Interviewer: The target is a co-chaperone DjlA N-terminal domain-containing protein from Candidatus Sumerlaeota: MDNTTRKLVKLLQFTPDQIYHLFCLALCLTWADGAVSQKEGETLTRLGFGLGLSPEDIQALTENAESAIRETSLADVIAFSLASLKKSLTPEQMSGAKEILRFVAKSDREVPPNEKALLELIEELWKD

The starting nanobody, numbered sequentially along its chain, is: QVKLEESGGGSVQAGGSLRLSCAASGHINSLSLMGWFRQVPGKEREGVARIITDDGTTWYADSVRDRFTISQDNAKNTVYLQMNSLKLEDTAIYYCTLLQNDPSNPFRIVAVWGQGTQVTVSS

Backbone model:
């Protein structure tokens, strides 16, 4: 995560609950085809560090989110995390969260069609 | 600690209706995702309908849209699935589910499943 994004995260002062659900959404965006690639795993790790998480916290959050997805579905975890954030984020935090999720989905490459559809779903459910 | 008690399953002829209920007890957060999955033995389970308990927002699988309706009674921590115009393909075990944050660990989402109730649609 670049220095500008790290400063944005600190300024927005996300709570632990908000950090967790934001990370869940980021993981869901990279979950395409039922798995997270090694490259996408590195992106999630950089996001976790940018959000102020320790390596242990990142691992625990990743394992907990993966377990929830497998126990229910990707759609359920997305819906629940969006609802949780919608209830608690300020407008500035929501704008920042959207920027963070776009960074995760678009790492200097064309957004694949299914990631694009997932982003559109997230933005539709998360209208300001 | 959270328990889900399902009821309302049974046998019905195609075209008929059934109503499932799921009551949640234990430590239930004000914000949760409740809903229904179904599974035919030997196949992957399918999400059927879900509702956000805080604001009532709902989602449905395409295969049940316009035939099934999920609703809630928040005073009773209960969700309902009204199943109309039932088809043979709706035959399955229906499971109630609940997702919420773990009250003891904010970095954890907890999924809870009911025991399942059989729905059998015959011609």
């Amino acid at each position: 995560m670049d220095n500008t994004t790290r400063k944005l995260v600190k300024l927005l002062q996300f709570t632990p609950d908000q950090i967790y659900h934001l990370f869940c959404l980021a993981l869901c965006l990279t979950w395409a085809d039922g798995a997270v690639s090694q490259k996408e795993g590195e992106t999630l790790t950089r996001l976790g560090f940018g959000l102020g998480l320790s390596p242990e916290d990142i691992q625990a959050l990743t394992e907990n989110a993966e377990s929830a997805i497998r126990e229910t579905s990707l759609a359920d975890v997305i819906a629940f995390s969006l609802a949780s954030l919608k209830k608690s984020l300020t407008p500035e935090q929501m704008s920042g969260a959207k920027e963070i999720l776009r960074f995760v989905a678009k790492s200097d490459r064309e957004v694949p069609p299914n990631e694009k559809a997932l982003l559109e779903l997230i933005e539709e459910l998360w209208k300001d | 600690q959270v328990k889900l008690e399902e009821s309302g399953g049974g046998s019905v002829q195609a075209g008929g209706s059934l109503r499932l209920s799921c009551a949640a007890s234990g430590h239930i957060n004000s914000l949760s995702l409740m809903g229904w999955f179904r599974q035919v033995p030997g196949k992957e389970r399918e999400g059927v309908a879900r509702i956000i308990t805080d604001d009532g927002t709902t989602w449905y699988a395409d295969s049940v849209r316009d035939r099934f309706t999920i609703s809630q009674d928040n005073a009773k921590n209960t969700v309902y699935l009204q199943m109309n115009s039932l088809k043979l393909e709706d035959t399955a075990i229906y499971y109630c589910t609940l997702l919420q944050n773990d009250p003891s660990n904010p970095f954890r989402i907890v999924a809870v499943w009911g025991q399942g109730t059989q729905v059998t649609v015959s011609s």

Designer: All structures and binding outcomes here are computed predictions, not measurements.

Interviewer: How does the binder with S32N+F107E+A111G stack up against the starting design?

Designer: Far behind in predicted binding. F107, in CDR3, lies against the target's P16, Y20 and L61, and its backbone hydrogen-bonds to N64. Glutamate keeps only P16, and a charge probably suits this greasy patch poorly. G111, also in CDR3, loosens contact with target E71, while CDR1 position 32 still just grazes target F80. The substitutions may share the blame.

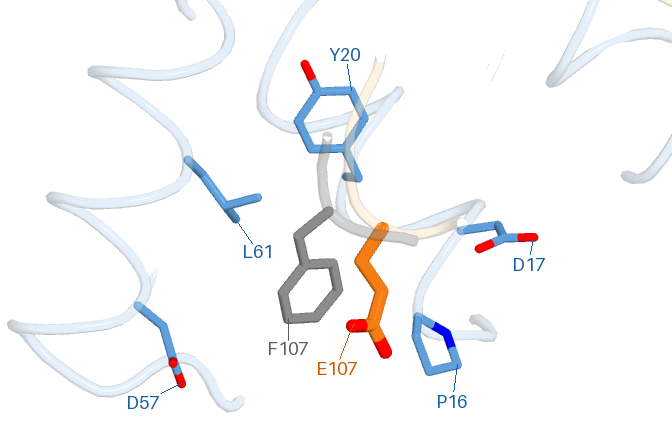
F107E near target P16, Y20 and L61, with the old side chain gray, the new one orange and target residues blue. Here and below, any dashes link polar atoms that lie close in one sampled model; the discussion ignores those that don't recur across predictions.

Interviewer: Does F107W+R108S make it a weaker binder?

Designer: No, it is predicted to be stronger, and both substitutions carry forward. Tryptophan keeps phenylalanine's contacts and extends to the target's L53 and D57. Next door in CDR3, serine only brushes target N64, where arginine rested. The broader ring is the likelier source of the gain, though it isn't tested alone.

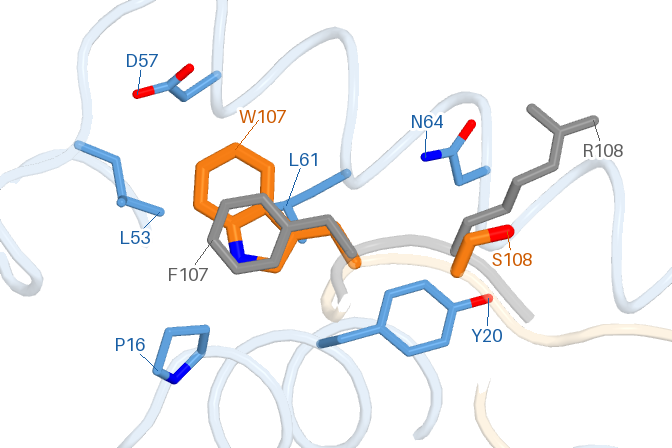
F107W+R108S beside target P16, Y20, L53, D57, L61 and N64.

Interviewer: With S30T+N101L, would binding suffer?

Designer: Yes, heavily, in the prediction. CDR1's S30 hydrogen-bonds to target K87, and threonine loses that hold. In CDR3, leucine trades N101's hydrogen bond to target H21 for nonpolar contact with Y20, H21 and F80. Neighboring backbone bonds rearrange too. The added greasy surface apparently fails to repay the lost polar pairings.

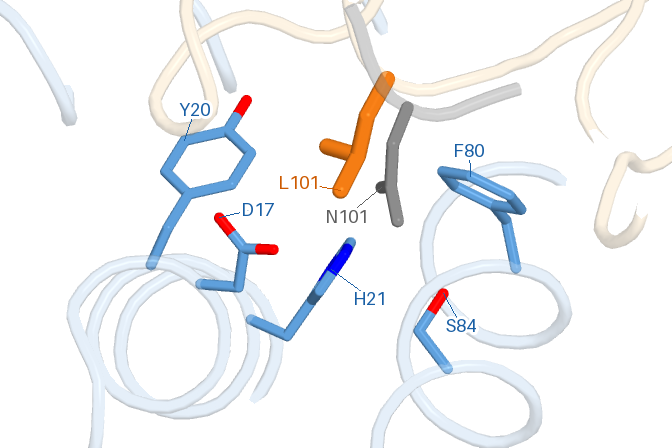
N101L near target Y20, H21 and F80.

Interviewer: Where does T97V+P106L stand against the best design so far?

Designer: Far behind, as modeled. Both sit in CDR3. Position 97 hardly reaches the target either way, and leucine meets target P16 as proline did. Binder R45, in the framework, loses its hydrogen bond to target T72's backbone. These small changes don't explain such a drop, though proline may help hold the loop's shape.

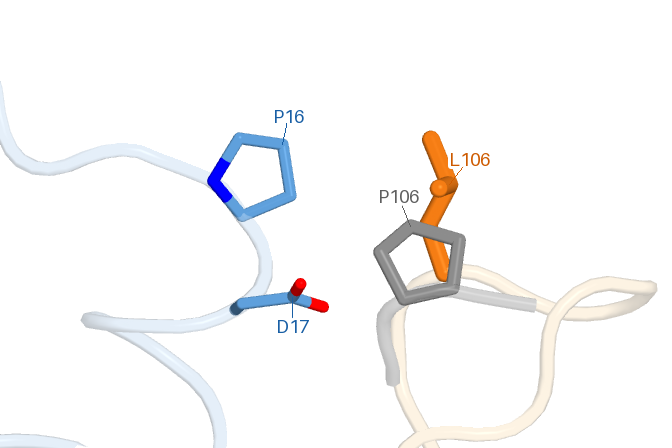
P106L beside target P16 and D17.

Interviewer: Is the binder weaker with I52V+D54Y?

Designer: It is predicted to be about equivalent, so neither CDR2 substitution is kept. The smaller valine still reaches target A83. Tyrosine gives up D54's salt bridge with target K87 but stays against that lysine, suggesting the charge pair is replaceable.

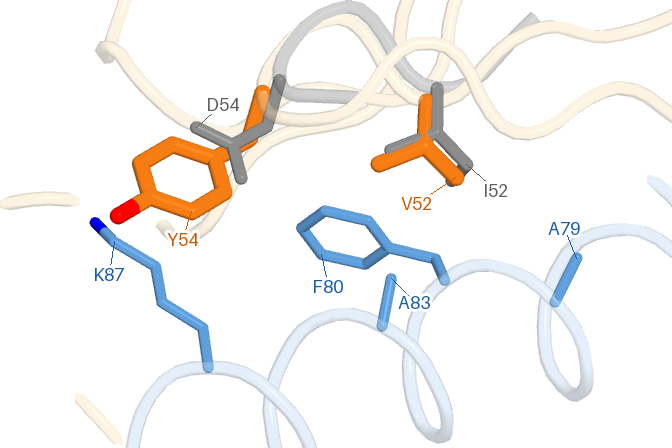
I52V+D54Y near target A83 and K87.

Interviewer: Would S30T+I52L+S108I hurt binding?

Designer: Yes, the predicted loss is large. Threonine again drops the bond to target K87. Leucine still meets target A83 and isoleucine settles against N64, but the binder shifts, and its framework residues F37 and R45 lose contacts with target S73 and T72. S30T recurs in this poor result, which makes it suspect without proving it responsible.

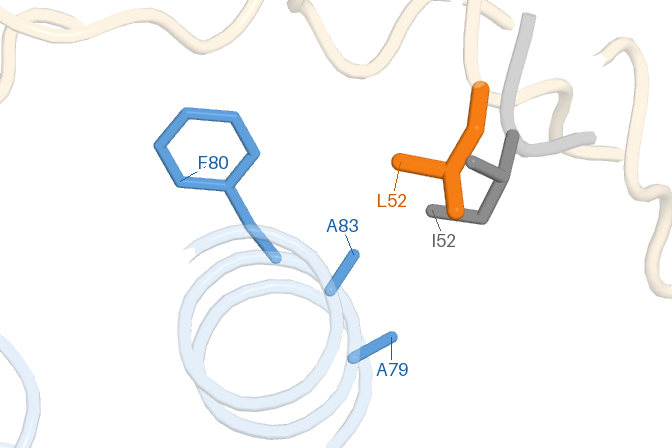
I52L near target A79, F80 and A83.

Interviewer: How does L31N+S108R compare with the best design so far?

Designer: Its predicted binding falls far behind. CDR1's L31 covers the target's F80, A83, S84 and K87, which polar asparagine merely skims. Arginine regains contact with target N64, while binder W107 loses its backbone bond there and its reach to D57. Since the starting design accommodates R108, I suspect position 31 more.

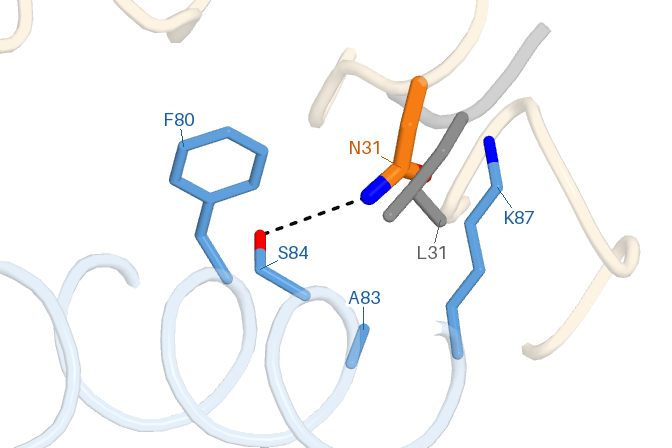
L31N beside target F80, A83, S84 and K87.

Interviewer: Does R50K+L99Y+I109T weaken the binder?

Designer: No, it is predicted to strengthen it, and this becomes the best design so far. In CDR2, lysine preserves arginine's salt bridge with target D76. In CDR3, tyrosine leaves D76, keeps T72 and F80, and adds A68 and V77. Threonine gives up A68 but stays against Y20 and F80, hydrogen-bonding to Y20 through both side chain and backbone. Broader coverage and a well-placed hydroxyl could both help.

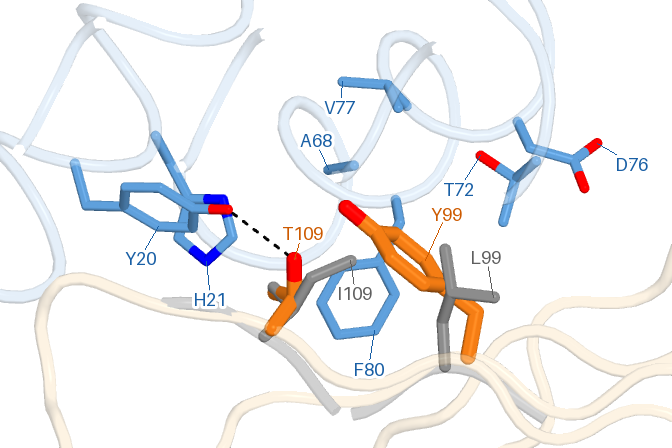
L99Y+I109T among target Y20, A68, T72, V77 and F80.

Interviewer: If K50Y+P106E were made, would binding suffer?

Designer: Yes, badly, by the prediction. Tyrosine cannot form K50's salt bridge with target D76 and meets A79 instead. Binder F37 also comes away from target T72, S73 and D76. Glutamate still touches target P16, but lacks proline's rigidity. Losing the charge pair plausibly loosens the neighboring framework contact.

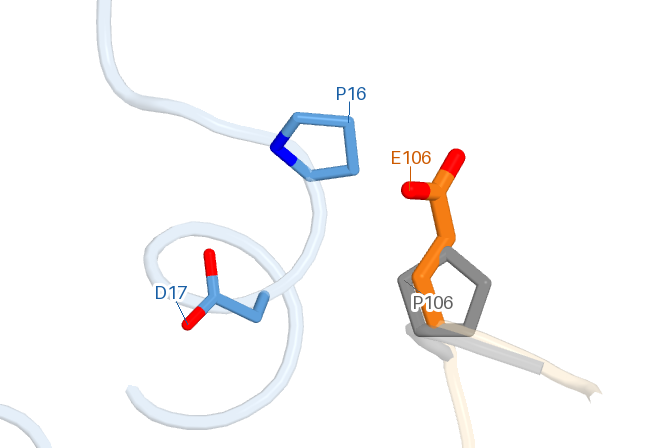
P106E beside target P16 and D17.

Interviewer: How does L33P+K50L+Y99Q measure up?

Designer: Far behind in the prediction, with no reliable placement on the target, so I can only describe what is removed. CDR1's L33 lay against target D76 and F80, K50 paired with D76, and Y99 covered the surface from A68 to F80. Proline may also distort the backbone. Any of these could contribute.

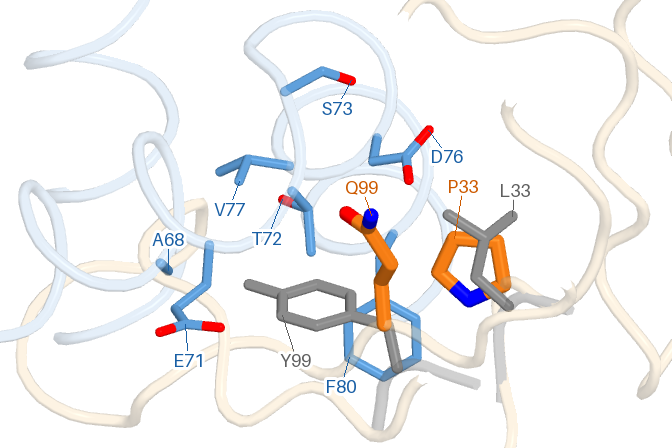
L33P+Y99Q, laid onto the earlier design's pose, near target T72, D76, V77 and F80.

Interviewer: Is L31I+K50N a weaker binder?

Designer: Yes, predicted to be much weaker, and its docking is again uncertain. Isoleucine remains hydrophobic but branches closer to the backbone, which could alter the fit against target F80, A83 and S84. Asparagine removes the positive charge facing target D76, a loss shared with the two preceding rounds.

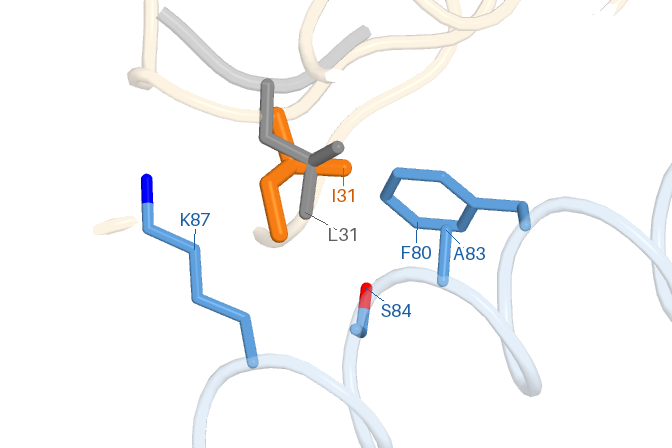
L31I near target F80, A83 and S84.

Interviewer: Would binding suffer with Y99L+W107F?

Designer: No, it is expected to hold about steady, and the best design so far stays. Both substitutions restore starting residues. Leucine retains only target F80, while phenylalanine loses L53 but keeps P16, D57, L61 and the backbone bond to N64. So the larger rings seem dispensable here, hinting that K50, S108 or T109 supplies some of the earlier gains.

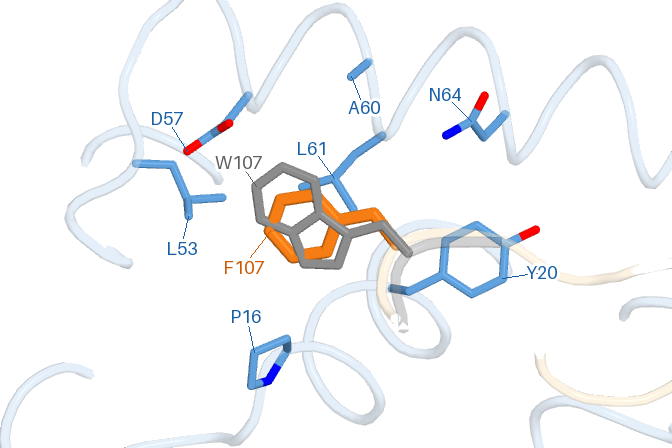
W107F near target P16, L53, D57, L61 and N64.

Interviewer: How does K50R+W107F+T109M fare against the best design so far?

Designer: Far behind in modeled binding. Arginine keeps the salt bridge to target D76, though less snugly, and phenylalanine loses L53 and D57. Methionine lies against target Y20, H21 and F80 but makes neither of threonine's hydrogen bonds to Y20. Because R50 and F107 are tolerated elsewhere, T109M is the likeliest cause.

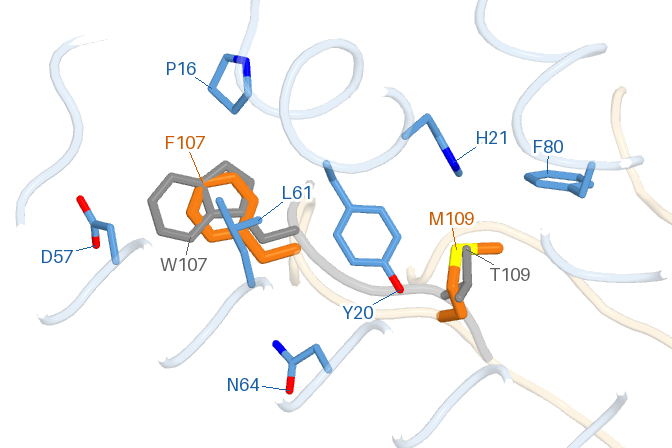
W107F+T109M near target P16, Y20, H21, L61 and F80.

Interviewer: Does S32A+K50R+T109L make the binder weaker?

Designer: Yes, far weaker in the prediction, and it docks differently. Alanine loses serine's faint touch on target F80. Arginine leaves target D76 to pair with E56, and leucine leaves Y20 and F80 for T45, P55 and I58. Losing threonine's hydroxyl may unsettle the original fit, although the starting design holds that site with isoleucine.

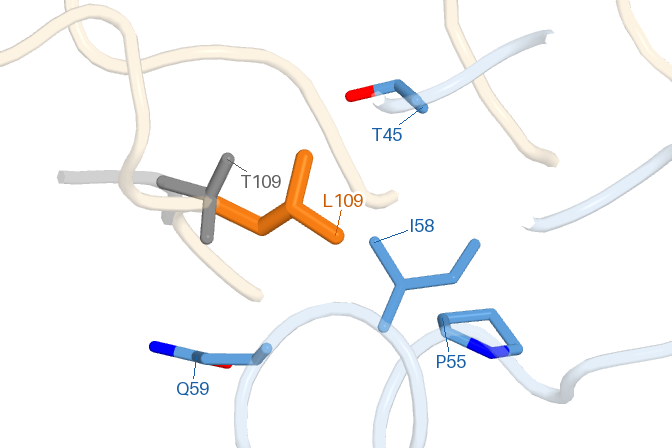
T109L near target T45, P55, I58 and Q59, with the old binder laid onto the new pose.

Interviewer: Would L31F+S32D cost any binding?

Designer: Yes, a great deal, as computed. The binder shifts, and neither CDR1 position keeps a stable contact, so the grip on target F80, A83 and S84 from position 31 disappears. Phenylalanine may be too bulky there, or aspartate unwelcome beside F80's ring.

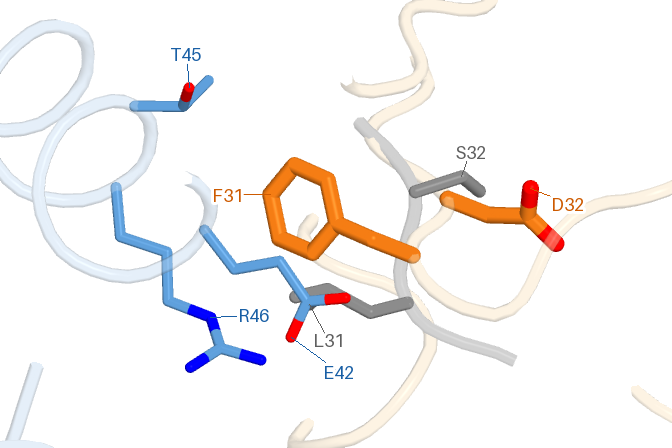
L31F+S32D, with target E42, T45 and R46 drawn and the old binder laid onto the new pose.

Interviewer: How does L31D+D54N+T97I stack up?

Designer: Roughly level in predicted binding, so it isn't adopted. D31 gives up leucine's nonpolar contacts but forms a salt bridge with target K87, just as N54 surrenders its own. Isoleucine gains contact with target T72, while binder F37 loses D76. The lysine effectively changes partners, and these trades may cancel out.

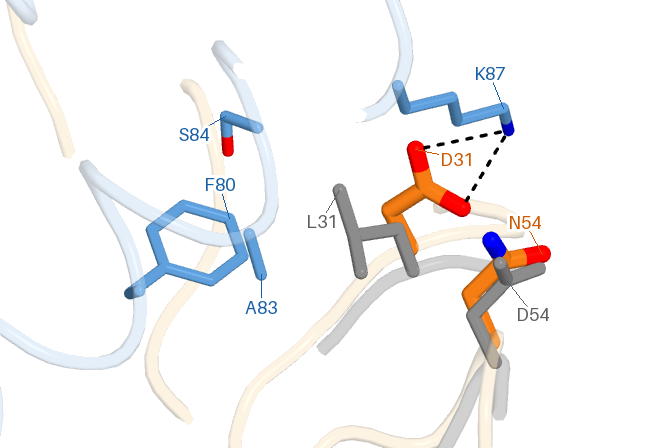
L31D+D54N near target F80, A83, S84 and K87.

Interviewer: Is the binder weaker with I52L+W107G+T109I?

Designer: Yes, much weaker by prediction, with no trustworthy bound arrangement. Glycine removes the ring that covered target P16, L53, D57 and L61, and makes CDR3 more flexible. Isoleucine removes the hydroxyl facing target Y20, and leucine reshapes the side chain that met A83. The missing ring is probably the main loss.

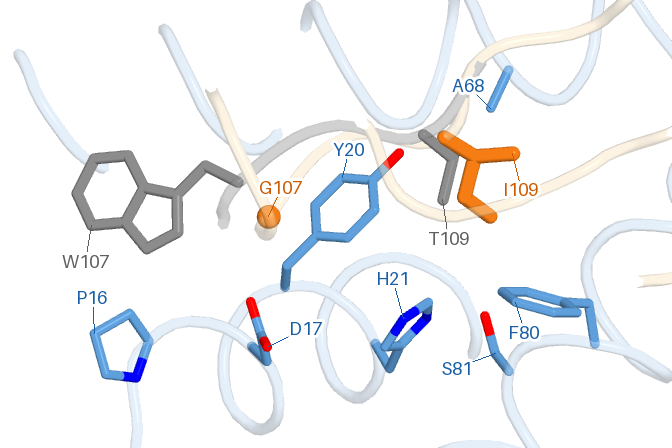
W107G+T109I, laid onto the earlier design's pose, near target P16, Y20, H21 and F80.

Interviewer: Which design is best overall?

Designer: The one carrying R50K+L99Y+F107W+R108S+I109T. It is predicted to bind better than the start, with a confidently modeled interface: QVKLEESGGGSVQAGGSLRLSCAASGHINSLSLMGWFRQVPGKEREGVAKIITDDGTTWYADSVRDRFTISQDNAKNTVYLQMNSLKLEDTAIYYCTLYQNDPSNPWSTVAVWGQGTQVTVSS

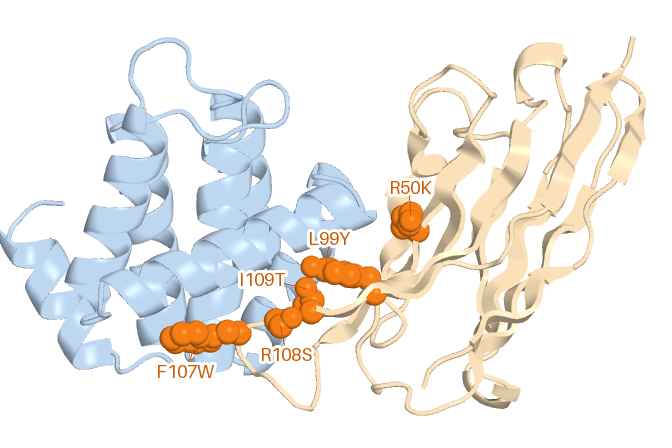
The final complex, with the target pale blue, the binder pale orange and side chains that differ from the start as orange spheres.

Interviewer: What does this target want from a binder?

Designer: The predictions favor an aromatic ring at binder position 107, tryptophan or phenylalanine, over target P16 and L61. They favor threonine at 109 bonding to target Y20, asparagine at 101 bonding to H21, and a positive charge at 50 facing D76, with lysine in the best design.

Around target F80, they favor leucine at 33 and tyrosine or leucine at 99. Leucine suits 31, though aspartate is tolerated in a variant where it takes over target K87. Positions 52 and 54 allow some variation. Framework residues F37, R45 and W113 hold the target's stretch from R70 to D76.

They disfavor removing the charge at 50 or the ring at 107, putting methionine or leucine at 109, and replacing S30 or P106. Every round combines substitutions, so these preferences are inferred from patterns across variants.